# Designing a minibinder against an Agromyces PKD domain-containing protein

Target sequence: MTLRDIASFRPAIPADVMEPDGWAVVGLPANFVSGATAQTLAGSLLGRPAEVRFTPVGYAWASSDGGSVASGSPGATWAQLGAREFSATDTSLVFDERGTFQVQPTVTFTAEYRFNGSVWRTIDGTLDVPAPVRSVLVGEFDTVLVAGDCNERPTGPGC

Starting minibinder: REILLIVNFSADGQRISLKIYDDGSITVFLDGKKWVPKDDVSPQVFEMAYRLAKLEAKENNVALAFSDEDGEVYLEAR

A model of the two together, with the target as the first chain:
Amino acid sequence: MTLRDIASFRPAIPADVMEPDGWAVVGLPANFVSGATAQTLAGSLLGRPAEVRFTPVGYAWASSDGGSVASGSPGATWAQLGAREFSATDTSLVFDERGTFQVQPTVTFTAEYRFNGSVWRTIDGTLDVPAPVRSVLVGEFDTVLVAGDCNERPTGPGC
Amino acid sequence: REILLIVNFSADGQRISLKIYDDGSITVFLDGKKWVPKDDVSPQVFEMAYRLAKLEAKENNVALAFSDEDGEVYLEAR
Repeated sequence: MTLRDIASFRPAIPADVMEPDGWAVVGLPANFVSGATAQTLAGSLLGRPAEVRFTPVGYAWASSDGGSVASGSPGATWAQLGAREFSATDTSLVFDERGTFQVQPTVTFTAEYRFNGSVWRTIDGTLDVPAPVRSVLVGEFDTVLVAGDCNERPTGPGC
Repeated sequence: REILLIVNFSADGQRISLKIYDDGSITVFLDGKKWVPKDDVSPQVFEMAYRLAKLEAKENNVALAFSDEDGEVYLEAR
């Protein structure tokens, strides 16, 4: 049994959770979290009723600006990680310039099959499945802390 | 009142500036002009700027006053 034999079976992948949702700041991490799960699909293999079980084992995000990240973990939100907002994660991306970019998530699955509820048998290789593309609006951010004039604060902002 | 912190954010062809004062009030500028509620503003760009302003105020120990909704420039962010 090969991956070609199961080509008619397609796991469903929901849209990612992204933080911030749909936007990013130049030079700061944006966090991506996959919603992919293990799935069992029923169908026909070699003319027989069969089940195929897909298990996620890898996660990748590729941006139209050329950036990418890959992980063995689906990621987690900053809150779930106990991290500050805009922290780097195993599934985060950093954008270098303003613009609107498309981020293509891809989940890598292993597959198993069985006939008539028998034992699961491994299919050699992996299957890469795209998740919904996300459009990301990237902006630039800066701040000025105003602490008084230069006579009062010679080392203050703008001095 | 005096300005403590200015937050600037540029995205999607717009520049939003939030001036945060020592009483916790905020004034909002869109493309260099003081914003008024009927101005056409990108809700996403405003939300991005406002969320960054809250983070920067916390990092600099500046308290924000939500009474801005009643007495100052009020934005409906969505």

All structures and outcomes here are computed predictions, judged at the binding interface, rather than measurements.

## Variant 1

In the binder's first strand, Leu4 forms a backbone hydrogen bond with target Val146, and Ala11 grazes target Leu137, Val138 and Gly139. What do p.Leu4Asn and p.Ala11Arg do together?

Prediction: A large loss, so the starting design stays. No reliable bound arrangement emerges. Asparagine may weaken the strand, or arginine may crowd the target.

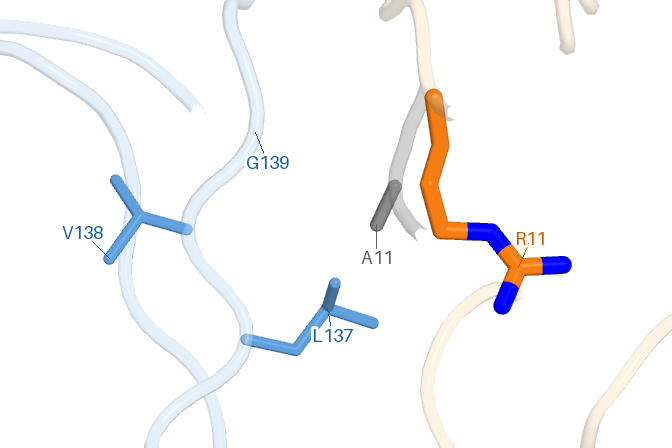
Binder p.Ala11Arg beside target Leu137, Val138 and Gly139, with the old side chain gray, the new one orange and target residues blue. Only one of the repeated predictions is pictured each time, with dashes for its possible hydrogen bonds; only those that persist from model to model count as bonds in the text.

## Variant 2

On the same strand, Asn8 hydrogen-bonds to target Asp142, and Phe9 rests against target Gly139, Glu140 and Phe141. How does p.Asn8Asp with p.Phe9Tyr fare?

Prediction: The pair is predicted to be strongly deleterious and is dropped. The binder's placement becomes uncertain. Aspartate could repel Asp142, while tyrosine brings a hydroxyl to a largely nonpolar patch.

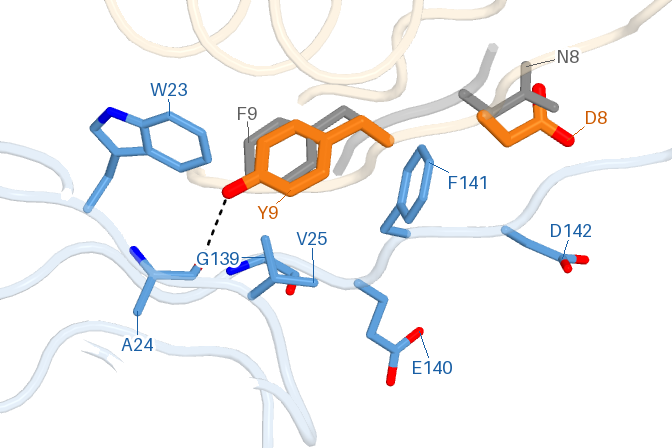
Binder p.Asn8Asp and p.Phe9Tyr near target Trp23, Val25, Phe141 and Asp142.

## Variant 3

What if p.Phe9Tyr comes alone, changing only the ring that lies against target Gly139 to Phe141?

Prediction: It underperforms the starting design in silico and is discarded, again without a dependable placement. The hydroxyl probably lacks room or a partner. The loss is smaller than in variant 2, suggesting that Asp8 adds its own penalty.

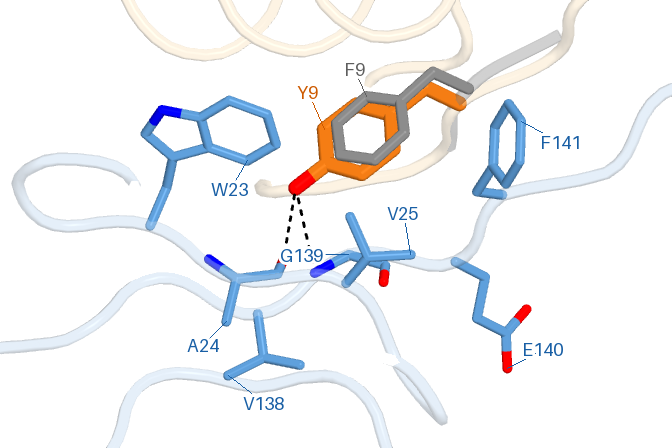
Binder p.Phe9Tyr among target Trp23, Val25, Gly139 and Phe141.

## Variant 4

Ile3, just before the binder's first strand, touches target Val146, while Leu55 in its helix touches target Phe86. What follows from p.Ile3Val and p.Leu55Tyr?

Prediction: A predicted gain, making this the best design so far. Val3 keeps the Val146 contact, and Tyr55 spans target Leu28, Phe86 and Phe141. Broader coverage of this hydrophobic patch is a plausible cause, though neither mutation is tested alone.

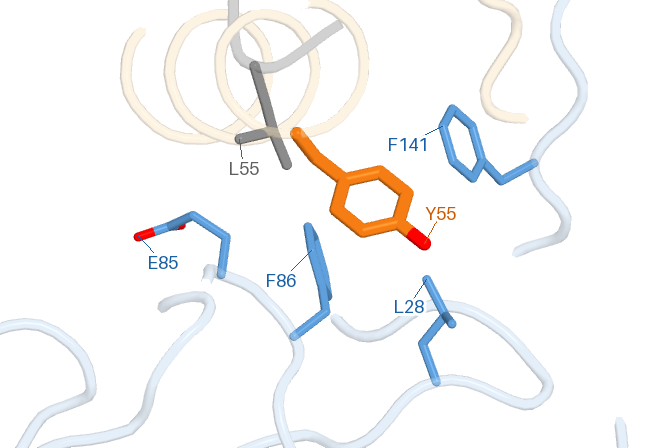
Binder p.Leu55Tyr with target Leu28, Glu85, Phe86 and Phe141.

## Variant 5

Binder Phe9 now contacts target Trp23, Val25, Gly139 and Phe141, while Asn60 in the helix only brushes target Leu145 and Pro157. How do p.Phe9Leu and p.Asn60Tyr compare?

Prediction: Together they are predicted to improve binding, and both carry forward. Leu9 retains Gly139 and Phe141. Tyr60 settles against Leu145 and Pro157 and forms a backbone hydrogen bond with target Gly158. Elsewhere, binder Arg15 gains a salt bridge to target Asp142. The ring at 60 may supply a new anchor, but the credit cannot be divided.

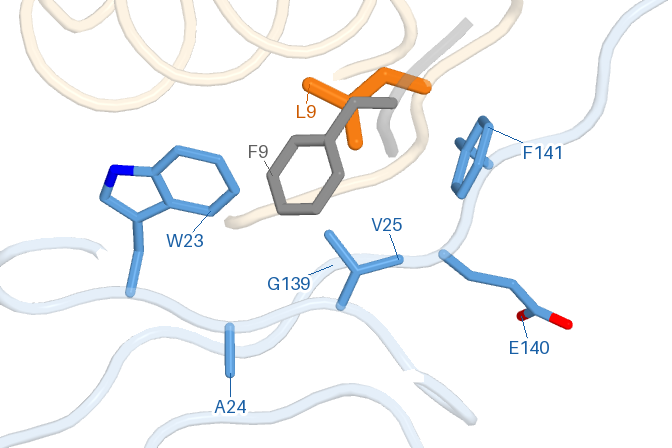
Binder p.Phe9Leu near target Trp23, Val25, Gly139 and Phe141.

## Variant 6

In the binder's helix, Tyr55 leans on target Phe86 and Glu59 forms a salt bridge with target Arg84. What is the effect of p.Tyr55Asp and p.Glu59Gln?

Prediction: This variant underperforms the best design so far in silico and is set aside. Asp55 sits near the like charge of target Glu85, and Gln59 finds no stable partner. Repulsion, lost ring packing and the missing salt bridge could all contribute.

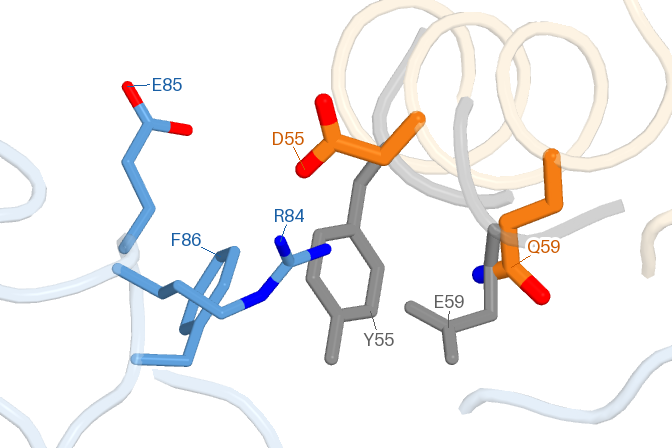
Binder p.Tyr55Asp and p.Glu59Gln facing target Arg84, Glu85 and Phe86.

## Variant 7

At the binder's N-terminus, Glu2 pairs with target Arg153 and Val3 touches target Val146. What happens with p.Glu2Lys and p.Val3Leu?

Prediction: They are predicted to impair binding and are not kept. Leu3 still meets Val146, but Lys2 has no lasting contact, and binder Val62 leaves target Pro157. The charge reversal explains the lost ion pair, yet the contacts do not establish which mutation causes the decline.

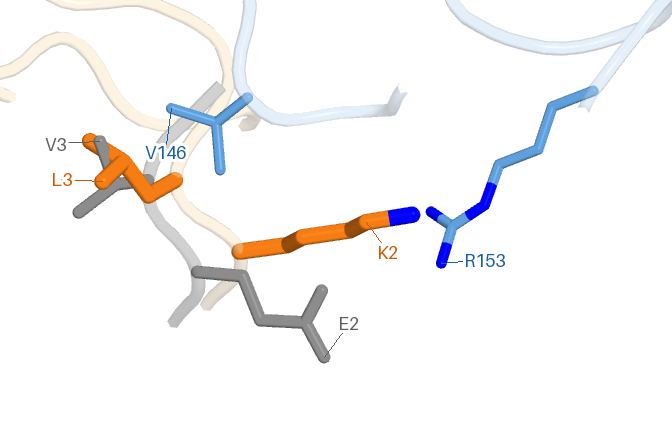
Binder p.Glu2Lys and p.Val3Leu beside target Val146 and Arg153.

## Variant 8

Binder Leu5, in the first strand, lies against target Leu145. Gln44, in the helix, touches target Leu137 and hydrogen-bonds to the backbone of target Gly22. How do p.Leu5Phe and p.Gln44Leu perform?

Prediction: A predicted loss, and neither is retained. Phe5 adds target Thr143, while binder Glu56 loses its hydrogen bond to that residue. Leu44 contacts target Trp23 and Leu137 but cannot make the Gly22 bond. The added nonpolar contact may not repay the polar bonds it costs.

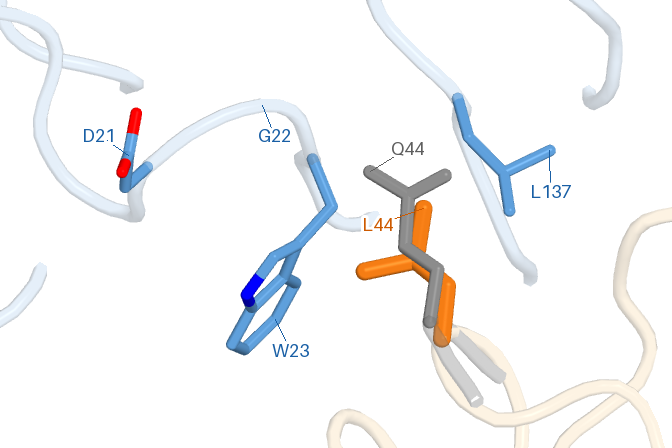
Binder p.Gln44Leu near target Asp21, Gly22, Trp23 and Leu137.

## Variant 9

Binder Asn8 bonds to target Asp142 through both backbone and side chain, and Tyr60 engages target Leu145, Pro157 and Gly158. What comes of p.Asn8Lys with p.Tyr60Ile?

Prediction: The combination is predicted to impair binding severely and is dropped. Lys8 keeps only the backbone bond, forming no salt bridge despite its opposite charge. Ile60 has no persistent target contact. Losing the ring probably matters, although lysine may share the blame.

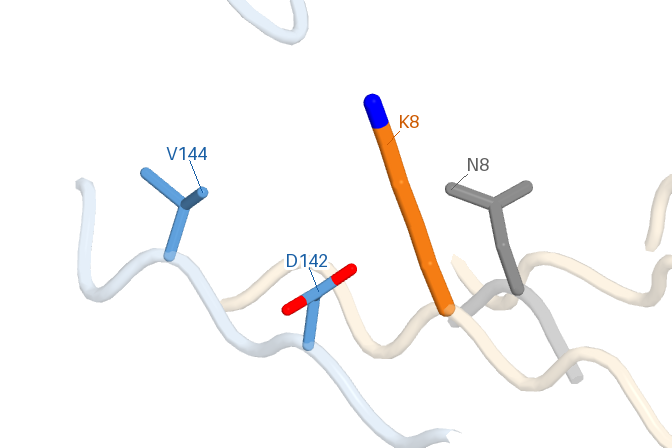
Binder p.Asn8Lys beside target Asp142 and Val144.

## Variant 10

Binder Leu5 touches target Leu145, and Tyr55 touches target Phe86. What do p.Leu5Ile and p.Tyr55Trp change?

Prediction: The variant is predicted to be deleterious, so Leu5 and Tyr55 stay. Trp55 reaches target Leu28, Phe86 and Phe141, but Ile5 only skims target Thr143 to Leu145. Isoleucine's branching may spoil the fit, or the larger ring may shift the helix, whose hydrogen bonds to target Thr143 and Gly158 disappear.

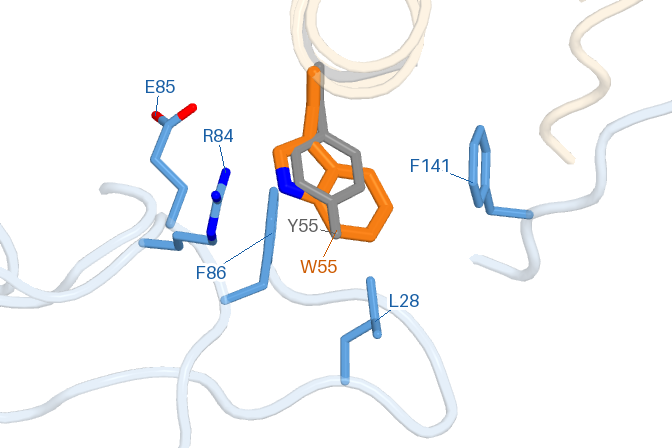
Binder p.Tyr55Trp among target Leu28, Arg84, Phe86 and Phe141.

## Variant 11

Binder Asn8 hydrogen-bonds to target Asp142. Further along the strand, Ser10 touches target Arg98 and pairs with the backbone of target Glu140. How do p.Asn8Tyr and p.Ser10Arg fare?

Prediction: They are predicted to be neutral, and the best design so far stands. Both backbone bonds survive. Tyr8 trades the side-chain hydrogen bond for contact with target Val144, while Arg10 forms a salt bridge with Glu140 but lies near positive Arg98. Gains and costs appear to cancel.

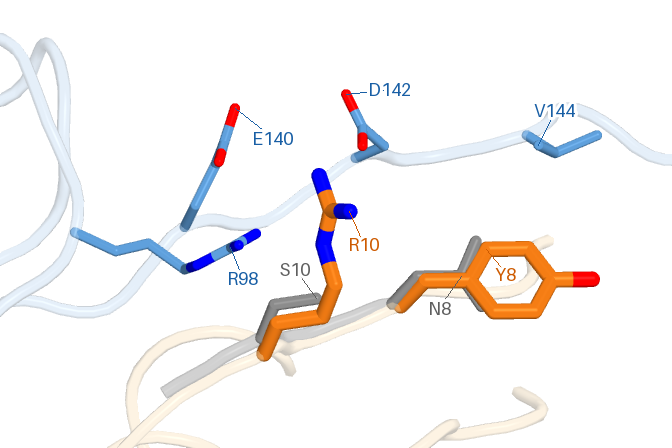
Binder p.Asn8Tyr and p.Ser10Arg with target Arg98, Glu140, Asp142 and Val144.

## Variant 12

Binder Ser10 sits by target Arg98 and Glu140, and Tyr60 by target Leu145, Pro157 and Gly158. What results from p.Ser10Asp and p.Tyr60Leu?

Prediction: The pair underperforms in silico and is not adopted. Asp10 gains a salt bridge with Arg98 and keeps the backbone bond, but Leu60 loses hold of the target, as Ile60 does in variant 9. This suggests that an aliphatic side chain cannot replace the ring.

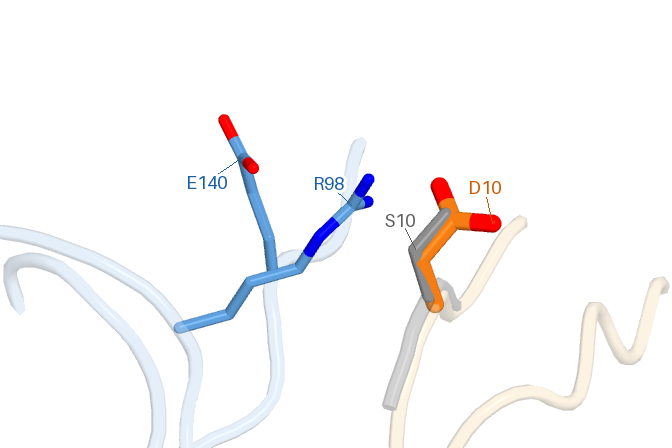
Binder p.Ser10Asp beside target Arg98 and Glu140.

## Variant 13

In the binder's loops, Glu2 pairs with target Arg153 and Val62 touches target Pro157. What about p.Glu2Arg with p.Val62Ile?

Prediction: No appreciable change is predicted, and neither carries forward. Arg2 merely grazes target Gly148 and Asp149, Ile62 has no consistent contact, and binder Tyr60 lets go of target Pro157 and Gly158. The contacts do not explain why this costs so little, but the Glu2 salt bridge seems dispensable.

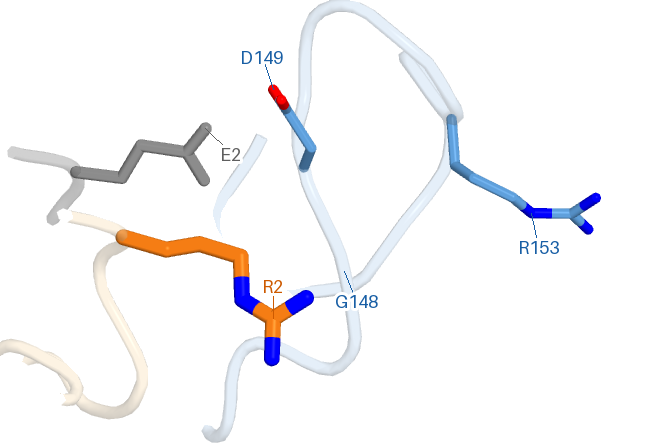
Binder p.Glu2Arg near target Gly148, Asp149 and Arg153.

## Variant 14

Binder Leu5 rests on target Leu145. What does p.Leu5Phe do on its own?

Prediction: It is predicted to impair binding, so leucine remains. Phe5 contacts target Thr143 instead of Leu145, and binder Glu56 loses its Thr143 hydrogen bond and its contact with target Phe141. The ring may crowd the junction of strand and helix, which could also account for variant 8.

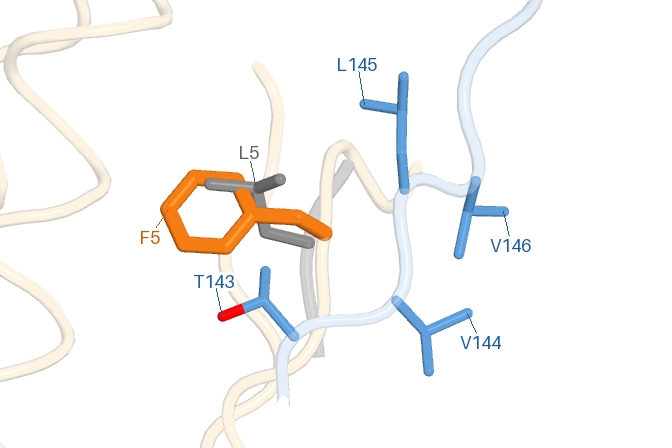
Binder p.Leu5Phe along target Thr143, Val144, Leu145 and Val146.

## Variant 15

Binder Ala11 lightly touches target Gly139. Arg51, in the helix, lies against target Trp23 and forms a salt bridge with target Glu85. How do p.Ala11Ile and p.Arg51Lys compare?

Prediction: A large predicted loss, and both are discarded. Lys51 preserves those contacts and adds target Phe86. Ile11 presses on Gly139 and target Leu137, while binder Gln44 and Met48 lose Leu137. Bulk at 11 may push the helix away, consistent with variant 1, though this position is never changed alone.

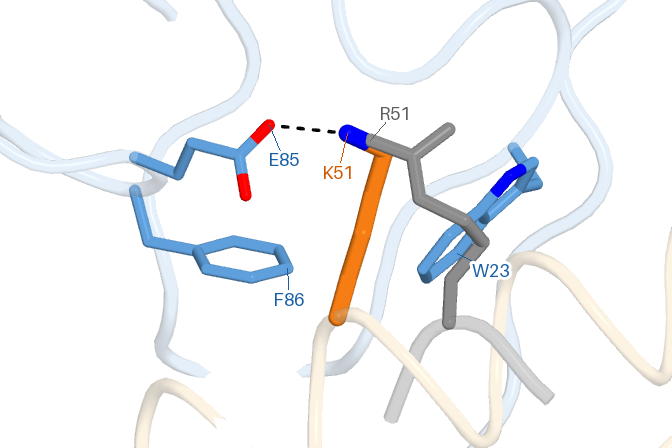
Binder p.Arg51Lys with target Trp23, Glu85 and Phe86.

## Variant 16

Leu52, in the binder's helix, contacts target Val25, Phe86 and Phe141. What is the effect of p.Leu52Val?

Prediction: It outperforms in silico and becomes the best design so far. Val52 keeps Val25 and Phe141 but gives up Phe86. Binder Met48 now reaches Val25, Gln44 reaches target Trp23, and Ser10 hydrogen-bonds to target Arg98. The smaller side chain probably lets the helix sit closer.

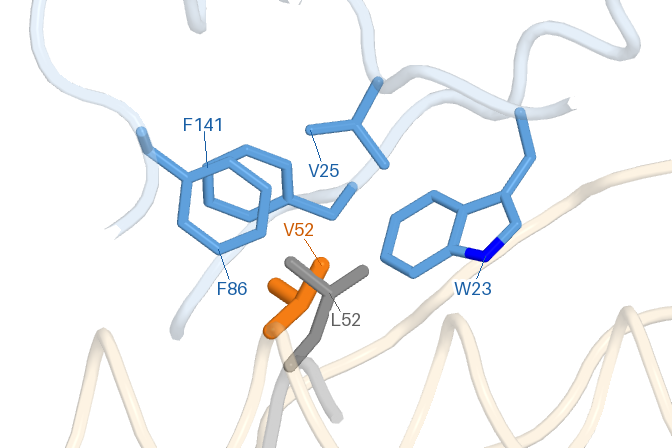
Binder p.Leu52Val among target Trp23, Val25, Phe86 and Phe141.

## Variant 17

Lys58, also in the binder's helix, lies against target Arg84 despite their like charges. How does p.Lys58Arg fare?

Prediction: It is predicted to be deleterious, so lysine stays. Arg58 remains near Arg84 but no longer rests against it, apparently keeping the repulsion without the compensating contact.

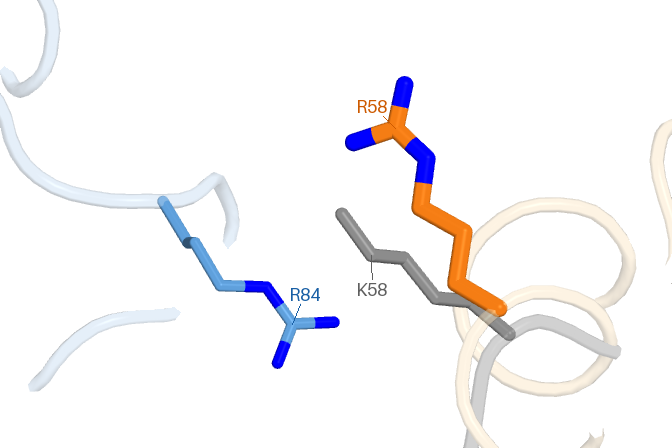
Binder p.Lys58Arg beside target Arg84.

## The resulting design

Variant 16 is the best overall, carrying p.Ile3Val, p.Phe9Leu, p.Leu52Val, p.Leu55Tyr and p.Asn60Tyr. It far outperforms the starting design in silico, and its interface is predicted with confidence.

Final sequence: REVLLIVNLSADGQRISLKIYDDGSITVFLDGKKWVPKDDVSPQVFEMAYRVAKYEAKEYNVALAFSDEDGEVYLEAR

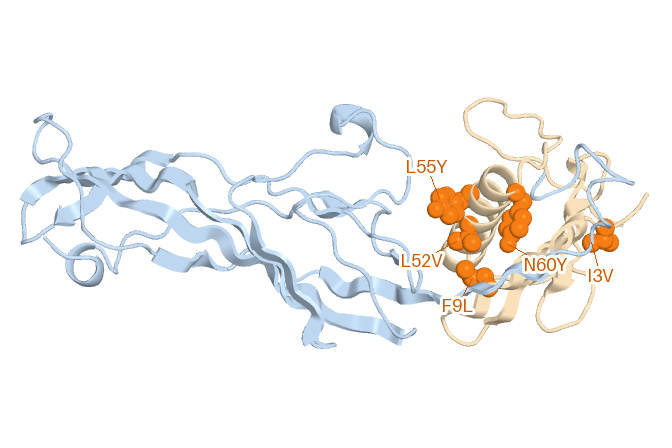
The whole final complex, with the target pale blue, the binder pale orange and side chains that differ from the start as orange spheres.

## What this target wants from a binder

The predictions favor a binder strand whose positions 4, 6, 8 and 10 pair through the backbone with target Val146, Val144, Asp142 and Glu140. They favor leucine at binder position 5 against target Leu145, a hydroxyl-free hydrophobic residue at 9, and probably a small residue at 11.

Along the binder's helix, they favor nonpolar coverage of target Trp23, Val25, Leu137 and Phe141 by Met48 and a compact Val52. Tyrosine appears to suit both 55, against target Leu28 and Phe86, and 60, against target Leu145 and Pro157. Binder Arg15, Arg51 and Glu59 complement the charges of target Asp142, Glu85 and Arg84, respectively.

Single mutations argue against Phe5, Tyr9, Arg58 and the larger leucine at 52 in the binder. Paired mutations argue, less firmly, against acids at 8 or 55, bulk at 11 and aliphatic residues at 60. Throughout, the predictions favor side chains that fit without displacing their neighbors, since an added contact or salt bridge does not by itself ensure a gain.